Biochemist: The target is a bacterial glucosyl-3-phosphoglycerate synthase: MRKKVSVLIPAYNEAKYIFQTVAAVKKIPEVDEVFVIDDASTDNTSELAKKAGAEVLTLRENHGKGGALNKGIALATGDVIALIDGDVGETASEVRKLIMPVIEGKADMTIARFPKAKKKGGFGLVKGLARNGIKLLTGLEMAAPLSGQRAMTREVIRAIGRFSSGYGVEVGLTIDIARKGYKILEVDVNMTHAETGRDLRGFIHRGKQFMHVSKVLARRLIMR

The starting nanobody, numbered sequentially along its chain, is: EVQLQESGGGLVQAGGSLRLSCAASGRTSGLVLMGWFRQAPGKEREFVAEIFWSGGLTYYADSVKGRFTISRDNAKNTVYLQMNSLKPEDTAVYYCAAIGRSNLDWAYWGQGTQVTVSS

Co-folded model of the target and the binder:
């Protein structure tokens, strides 16, 4: 019996890319459900997502990426859940590469590994902290510890419980799932997405994420 | 086609409690989300609370957090709204509503039940 696959796309003000993201995912033969969880966008994100063929749940208030994902998981009926950001565009077709190893039983969770960024966004310190922390706590060597593009089994979803926002959450998830003995595989994909720049706003964002990742690592080091 | 029937409304003193029920019938296998809205005289209908049919995830409007609790009984296809510490501002017609899988909008509505909170 073929495993059912649900793709969840949290979106907030993604009118520029959401149509192409959904359209690319809808063309994947193995994908059975495509949900967009519109996190109270103020542009026409919901309208464009519907036009592209997604089932769209429009939230009344912004809940953040984690909150949107939690609602998407409550909707999804798939045995395999894939998460992809709304700003990936046409390259969202690459999510098939994340889905297939999970369907085939080669991994319980796959994590997207992107090619080198052409524009340096300043995330190297956060990425380095995350990579070294995960290796210290689990033994896993990861190239893309901060990636939010993932596919996983329903069993892994249950083990995660509730999703939260921020890179610290992505790091904590990886540690917790690895410690529970689930198989995690990084998969090379040719995806693109929006990046935070080097301006003042970008520096503040990276600082907050560094602190979040540090807290997550410290907590897991203490609590073993 | 899903049909929703509210019950449990009435008159209650400020500080009191009331429990609303909403029974769903018809093609309930496609229900995703059920919730409560309310409309006070001269105001627009506003969201109160919701519960996902699978997994029981809940969400509340800020004005009712800590005082109202939404719950469900899957065997009876029924959703409840336990309203505690009621205030005169809670006076409204309360509507049960539902979202089905085929249309992820609040497409199903009950007739409403009046709740009146006296000073």
């Amino acid at each position: 019996m073929r495993k059912k696959v649900s793709v969840l796309i949290p979106a907030y003000n993604e009118a520029k890319y959401i149509f192409q993201t959904v359209a690319a995912v809808k063309k994947i033969p193995e994908v059975d459900e495509v949900f967009v969880i519109d996190d109270a966008s103020t542009d026409n994100t919901s309208e464009l997502a519907k036009k592209a063929g997604a089932e769209v749940l429009t939230l009344r208030e912004n809940h953040g990426k984690g909150g949107a994902l939690n609602k998407g998981i409550a909707l999804a009926t798939g045995d395999v859940i894939a998460l992809i950001d709304g700003d990936v565009g046409e390259t969202a077709s690459e999510v098939r590469k994340l889905i297939m190893p999970v369907i085939e039983g080669k991994a319980d969770m796959t994590i997207a590994r992107f090619p080198k960024a052409k524009k340096k966004g300043g995330f190297g310190l956060v990425k380095g902290l995350a990579r070294n922390g995960i290796k210290l706590l689990t033994g896993l060597e990861m190239a893309a510890p901060l990636s939010g593009q993932r596919a996983m089994t329903r069993e892994v979803i249950r083990a995660i419980g509730r999703f939260s926002s921020g890179y610290g959450v992505e790091v904590g998830l990886t540690i917790d799932i690895a410690r529970k003995g689930y198989k995690i595989l990084e998969v090379d994909v040719n995806m693109t997405h929006a990046e935070t720049g080097r301006d003042l706003r970008g520096f503040i964002h990276r600082g907050k994420q560094f602190m979040h990742v540090s807290k997550v690592l410290a907590r897991r080091l203490i609590m073993r | 086609e899903v049909q929703l029937q509210e019950s449990g409304g009435g008159l209650v003193q400020a500080g009191g409690s009331l429990r609303l029920s909403c029974a769903a019938s018809g093609r309930t296998s496609g229900l995703v989300l059920m919730g409560w809205f309310r409309q006070a005289p001269g105001k627009e209908r506003e969201f109160v609370a919701e519960i996902f049919w699978s997994g029981g995830l809940t969400y509340y409007a800020d004005s009712v957090k800590g005082r109202f609790t939404i719950s469900r009984d899957n065997a009876k296809n029924t959703v409840y709204l336990q309203m505690n510490s009621l205030k005169p501002e809670d006076t409204a017609v309360y509507y049960c509503a539902a979202i089905g899988r085929s249309n992820l909008d609040w497409a199903y509505w009950g007739q409403g039940t009046q709740v009146t909170v006296s000073s």

Structural biologist: Every structure and binding outcome here is a computer prediction, not a measurement.

Biochemist: The first candidate carries p.Tyr59Ile in CDR2. How does it fare?

Structural biologist: It is predicted to bind far worse than the starting design, our template. Tyr59 hydrogen-bonds to target Glu61 and rests against His63. Isoleucine has no polar group, which may matter beside this polar loop, but the mutant has no reliable pose.

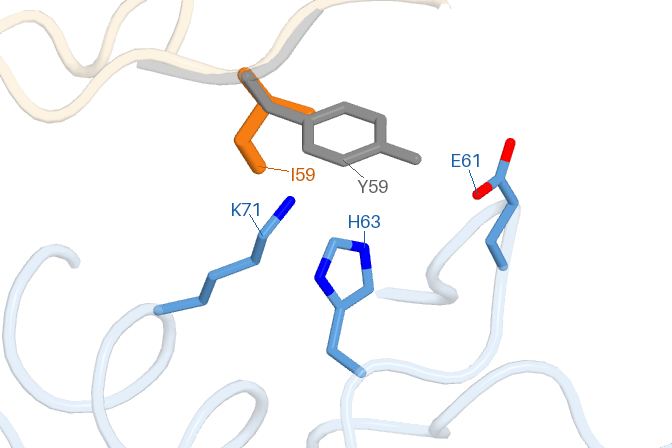
p.Tyr59Ile overlaid on the template's pose near target Glu61, His63 and Lys71, with the old side chain gray, the new one orange and target residues blue. Throughout, dashed lines are the polar contacts of just the one model drawn; some don't hold up in repeat predictions, and the text doesn't count them.

Biochemist: What about p.Val32Ile in CDR1?

Structural biologist: That is predicted to weaken binding greatly. Val32 touches Leu75 on a target helix. Isoleucine's placement is uncertain, but its extra carbon may crowd a snug fit.

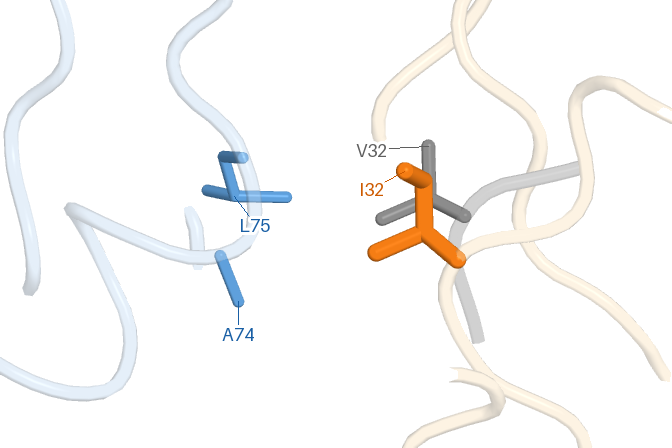
p.Val32Ile beside target Ala74 and Leu75.

Biochemist: And p.Glu50Met in CDR2 with p.Ile99Leu in CDR3?

Structural biologist: The pair scores far below the template, with no dependable pose. Glu50 forms a salt bridge to target Lys71, which neutral methionine cannot do, while Ile99 only grazes target Leu57. I suspect the lost charge, though the effects aren't separated.

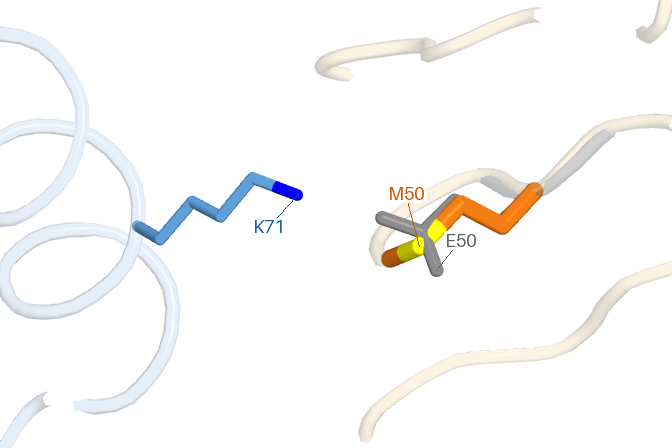
p.Glu50Met overlaid on the template's pose near target Lys71.

Biochemist: Next is p.Ser54Gly in CDR2 with p.Leu104Arg in CDR3.

Structural biologist: Together they are predicted to impair binding severely. Ser54 just brushes target Ala74, whereas Leu104 nestles among target Phe35, Glu55, Val56 and Leu75. A charge probably suits that largely hydrophobic patch poorly, but the pose is unresolved and glycine could contribute.

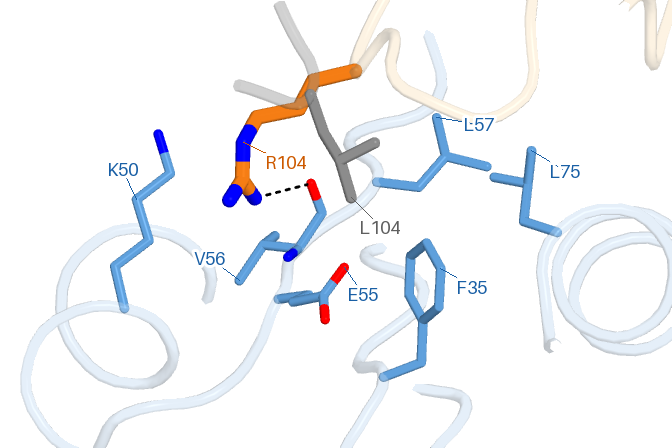
p.Leu104Arg among target Phe35, Lys50, Glu55, Val56, Leu57 and Leu75.

Biochemist: What does p.Leu57Tyr do in the binder's CDR2?

Structural biologist: It is predicted to weaken binding. The leucine lies against Asn70 on the target helix. A rigid ring may fit less well there, although the model cannot place it confidently.

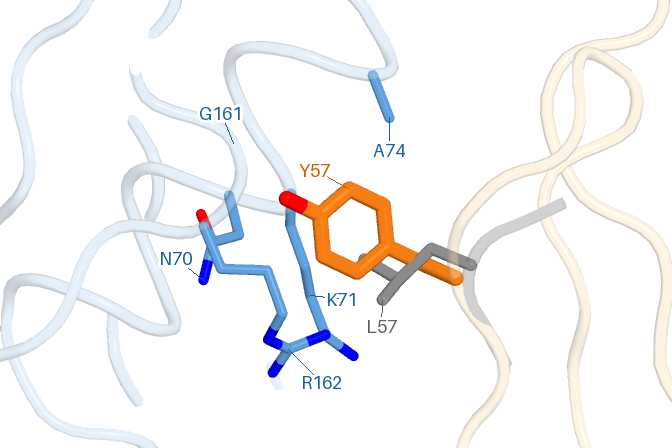
p.Leu57Tyr overlaid on the template's pose near target Asn70, Lys71, Ala74 and Arg162.

Biochemist: And p.Leu57Val with p.Arg101Lys in CDR3?

Structural biologist: This candidate is predicted to bind much worse and has no settled pose. Valine may fall short of target Asn70. Arg101 forms salt bridges with Glu33 and Glu55 on the target's strands and leans on Phe35; lysine keeps the charge but lacks the broad, flat guanidinium group. Either change could be responsible.

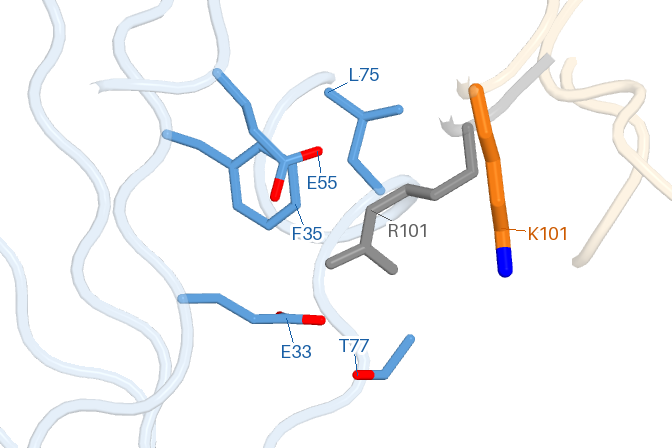
p.Arg101Lys near target Glu33, Phe35 and Glu55.

Biochemist: How about p.Ser54Pro?

Structural biologist: It scores below the template. Serine's faint contact with target Ala74 explains little, and the new pose is uncertain. Proline might constrain the CDR2 backbone unfavorably.

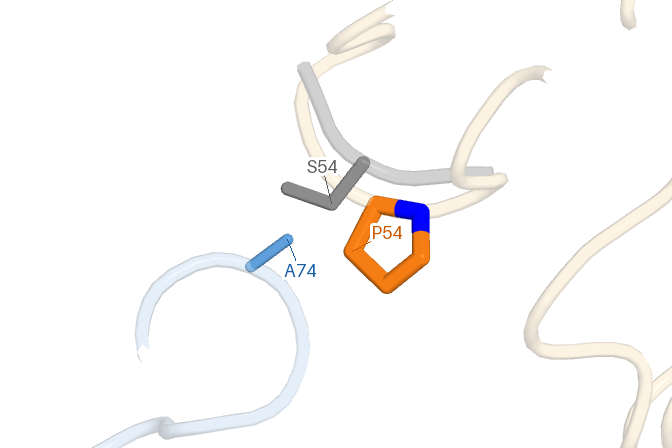
p.Ser54Pro beside target Ala74.

Biochemist: And p.Ser54Lys at the same position?

Structural biologist: Lysine is also predicted to impair binding, again without a trustworthy pose. Target Ala74 offers nothing to pair with a positive charge, which may be the difficulty.

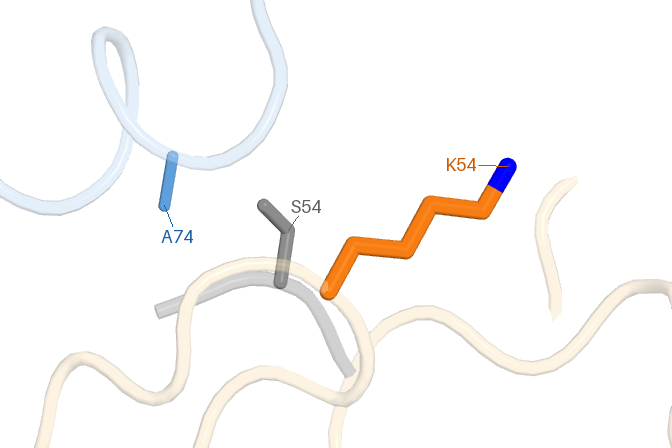
p.Ser54Lys beside target Ala74.

Biochemist: What happens with p.Asp105Glu in CDR3?

Structural biologist: It is predicted to strengthen binding. Asp105 has no consistent target contact, but glutamate forms a salt bridge with Lys50 on a target helix. The extra methylene apparently brings the same charge within reach. This candidate becomes the template.

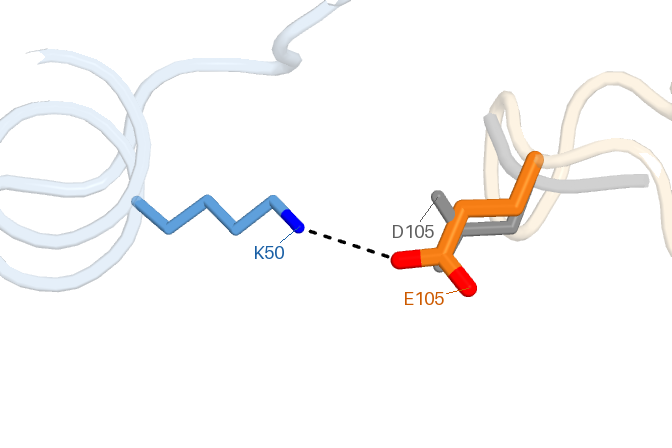
p.Asp105Glu beside target Lys50.

Biochemist: On that template, what about p.Tyr59Asp?

Structural biologist: It is predicted to bind better. In this template Tyr59 lies against target Lys71; aspartate instead forms a salt bridge with that lysine and hydrogen-bonds to target His63. Those gains seem to outweigh the nearby negative charge of target Glu61, and isoleucine could offer neither. The mutation is carried forward.

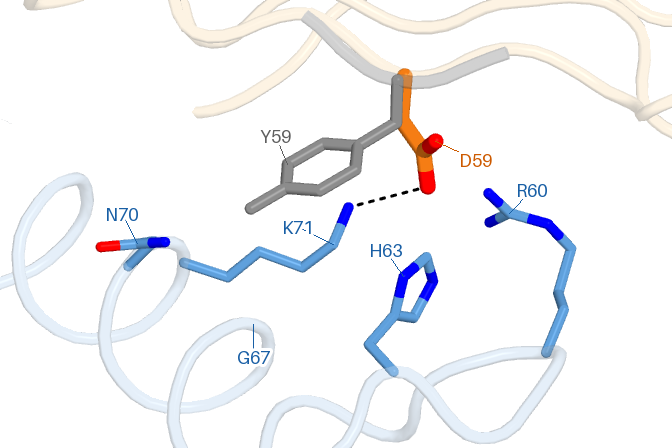
p.Tyr59Asp near target Arg60, His63, Asn70 and Lys71.

Biochemist: Next come p.Trp53Phe and p.Ser54Leu together in CDR2.

Structural biologist: They are predicted to stabilize the complex, and both join the template. Neither residue at binder position 53 makes steady target contact, but Leu54 sits against target Ala74, which serine only skimmed. Elsewhere, binder Phe52 gains packing with target Leu57, binder Leu57 with Ala74, and Arg101 with Glu55. The interface seems to settle more closely, though neither mutation can take sole credit.

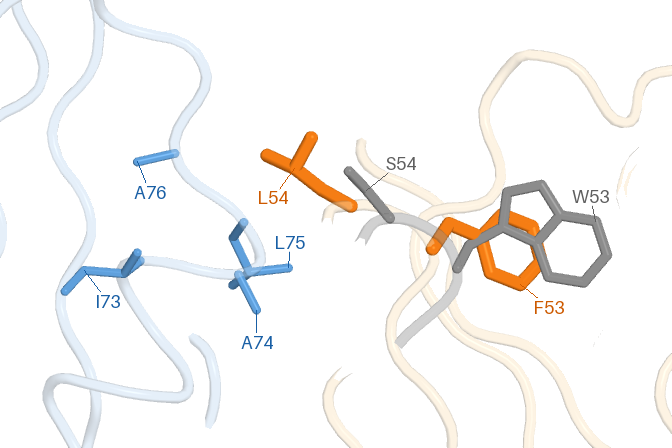
p.Ser54Leu and p.Trp53Phe near target Ile73, Ala74, Leu75 and Ala76.

Biochemist: What about their neighbor, with p.Phe52Glu?

Structural biologist: That is predicted to destabilize the complex substantially. The phenyl ring covers target Leu57, Lys71, Ala74 and Leu75. Glutamate yields no convincing pose; presumably it sacrifices that packing and puts a charge against mostly nonpolar surface, despite the nearby lysine.

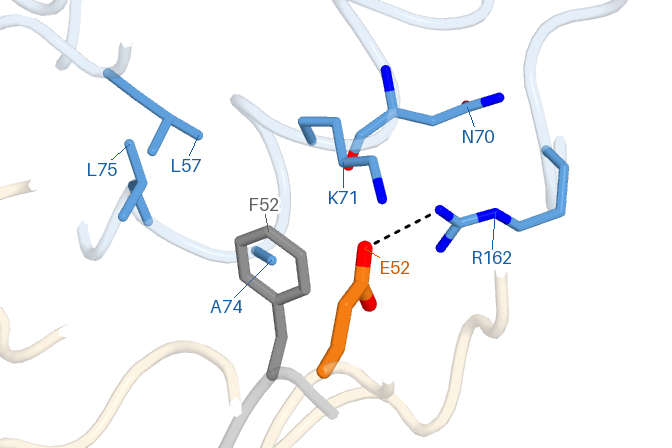
p.Phe52Glu among target Leu57, Lys71, Ala74 and Leu75.

Biochemist: And p.Leu57Ile with p.Leu104His?

Structural biologist: The combination scores well below the template, by a large margin, and its pose is unreliable. Binder Leu57 now contacts target Asn70, Lys71 and Ala74, and isoleucine's earlier branch could spoil that fit. Histidine brings polarity to Leu104's patch, which now includes target Leu57. Either or both could hurt.

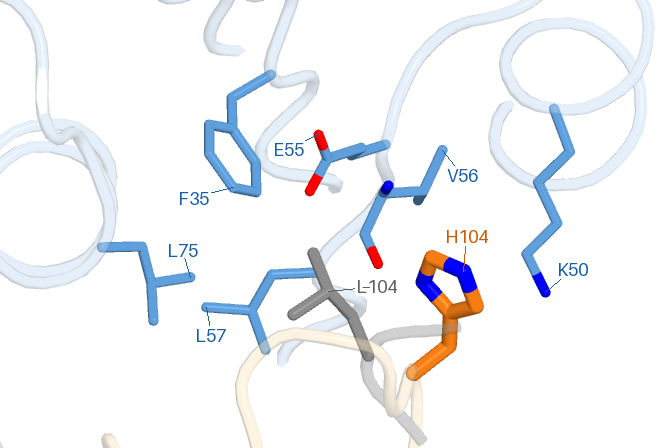
p.Leu104His among target Phe35, Glu55, Val56, Leu57 and Leu75.

Biochemist: What does p.Leu54Asn do?

Structural biologist: Predicted binding is essentially unchanged, so the template keeps leucine. Asparagine trades packing on target Ala74 for glancing contacts with Ile73, Ala74, Ala76 and Arg154. This suggests the position needn't be hydrophobic, and cautions against crediting leucine's packing alone for the earlier gain.

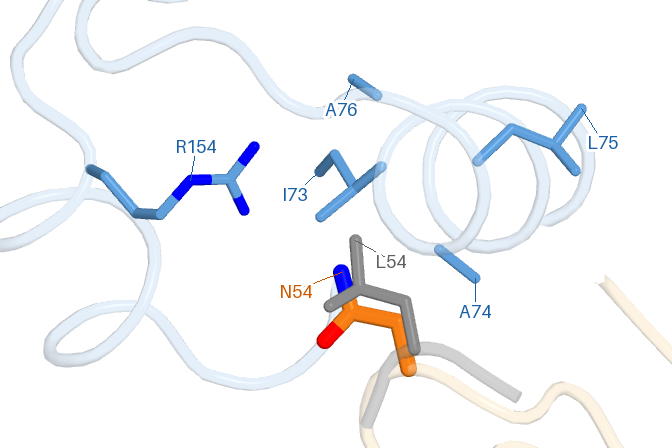
p.Leu54Asn near target Ile73, Ala74, Ala76 and Arg154.

Biochemist: How does p.Glu50Asp fare?

Structural biologist: It is predicted to weaken binding sharply. In this template Glu50 forms salt bridges with target Arg60 and Lys71, whereas aspartate scarcely reaches Lys71. Binder Arg101 also loses its packing on target Glu55. The charge is the same, so length appears decisive.

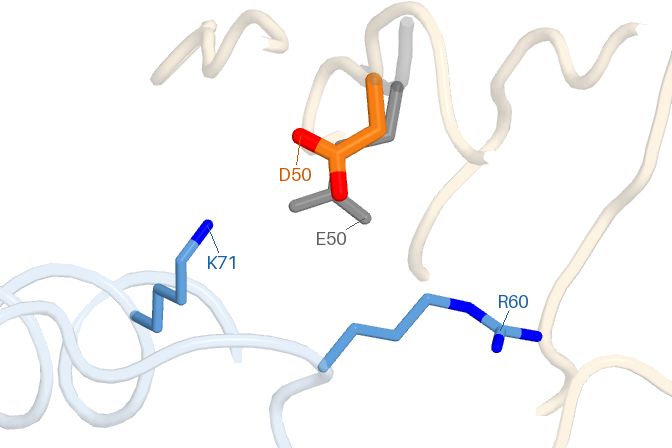
p.Glu50Asp near target Arg60 and Lys71.

Biochemist: And p.Leu104Lys?

Structural biologist: This candidate is predicted to bind far worse, with no clear pose. Leucine fills the patch formed by target Phe35, Glu55, Val56, Leu57 and Leu75, and even Glu55 seems unable to compensate for a charge there. This lone mutation supports the suspicion that arginine and histidine hurt too.

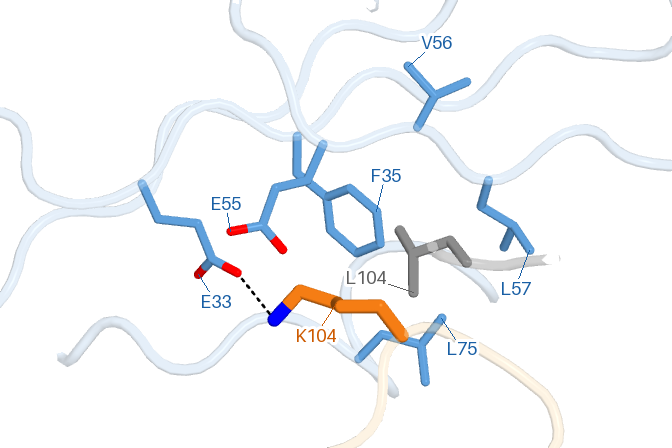
p.Leu104Lys among target Phe35, Glu55, Val56, Leu57 and Leu75.

Biochemist: What about p.Thr58Trp in CDR2?

Structural biologist: It is predicted to impair binding heavily. Threonine and tryptophan both make only marginal contact with target Arg162, so the contacts don't explain the drop.

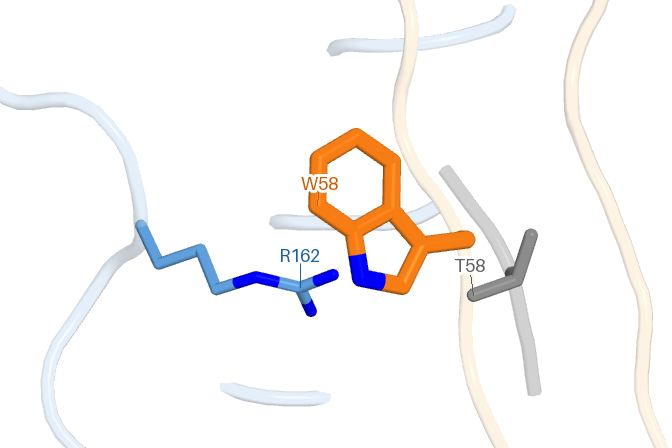
p.Thr58Trp beside target Arg162.

Biochemist: Which design is best overall?

Structural biologist: The template carrying p.Trp53Phe, p.Ser54Leu, p.Tyr59Asp and p.Asp105Glu. It is predicted to bind far better than the starting nanobody, with a confidently modelled interface.

Its sequence is: EVQLQESGGGLVQAGGSLRLSCAASGRTSGLVLMGWFRQAPGKEREFVAEIFFLGGLTDYADSVKGRFTISRDNAKNTVYLQMNSLKPEDTAVYYCAAIGRSNLEWAYWGQGTQVTVSS

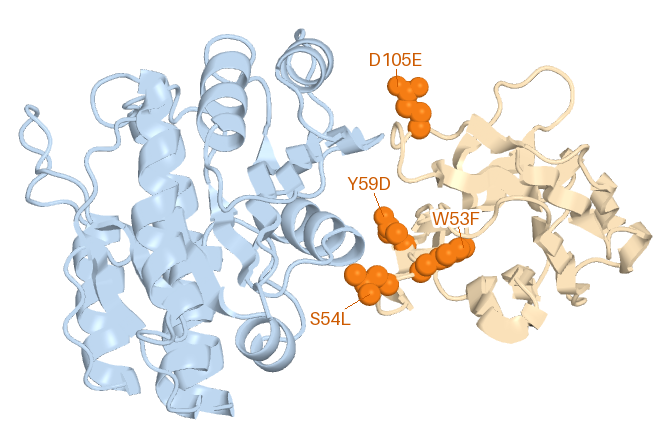
The final complex, with the target pale blue, the binder pale orange and side chains that differ from the start as orange spheres.

Biochemist: So what does this target want from a binder?

Structural biologist: The predictions favor a hydrophobic center flanked by well-matched charges. In the center, binder Val32, Phe52 and Leu57 cover the target helix from Asn70 to Leu75, while Leu104 sits between that helix and the strands bearing Phe35 and Val56. Framework Phe47 rests on target Arg60.

Around this, they favor acidic side chains of the right length: binder Glu50 for target Arg60 and Lys71, Asp59 for His63 and Lys71, and Glu105 for Lys50. Binder Arg101 answers target Glu33 and Glu55, though its replacement never appears alone. Binder position 54 accepts leucine or asparagine.

They disfavor glutamate at binder position 52, positive charge at 104, a shorter acid at 50, isoleucine at 59, and proline or lysine at 54. Extra bulk at 32, 57 or 58 is also predicted to weaken binding, even when it is just one carbon, as at 32.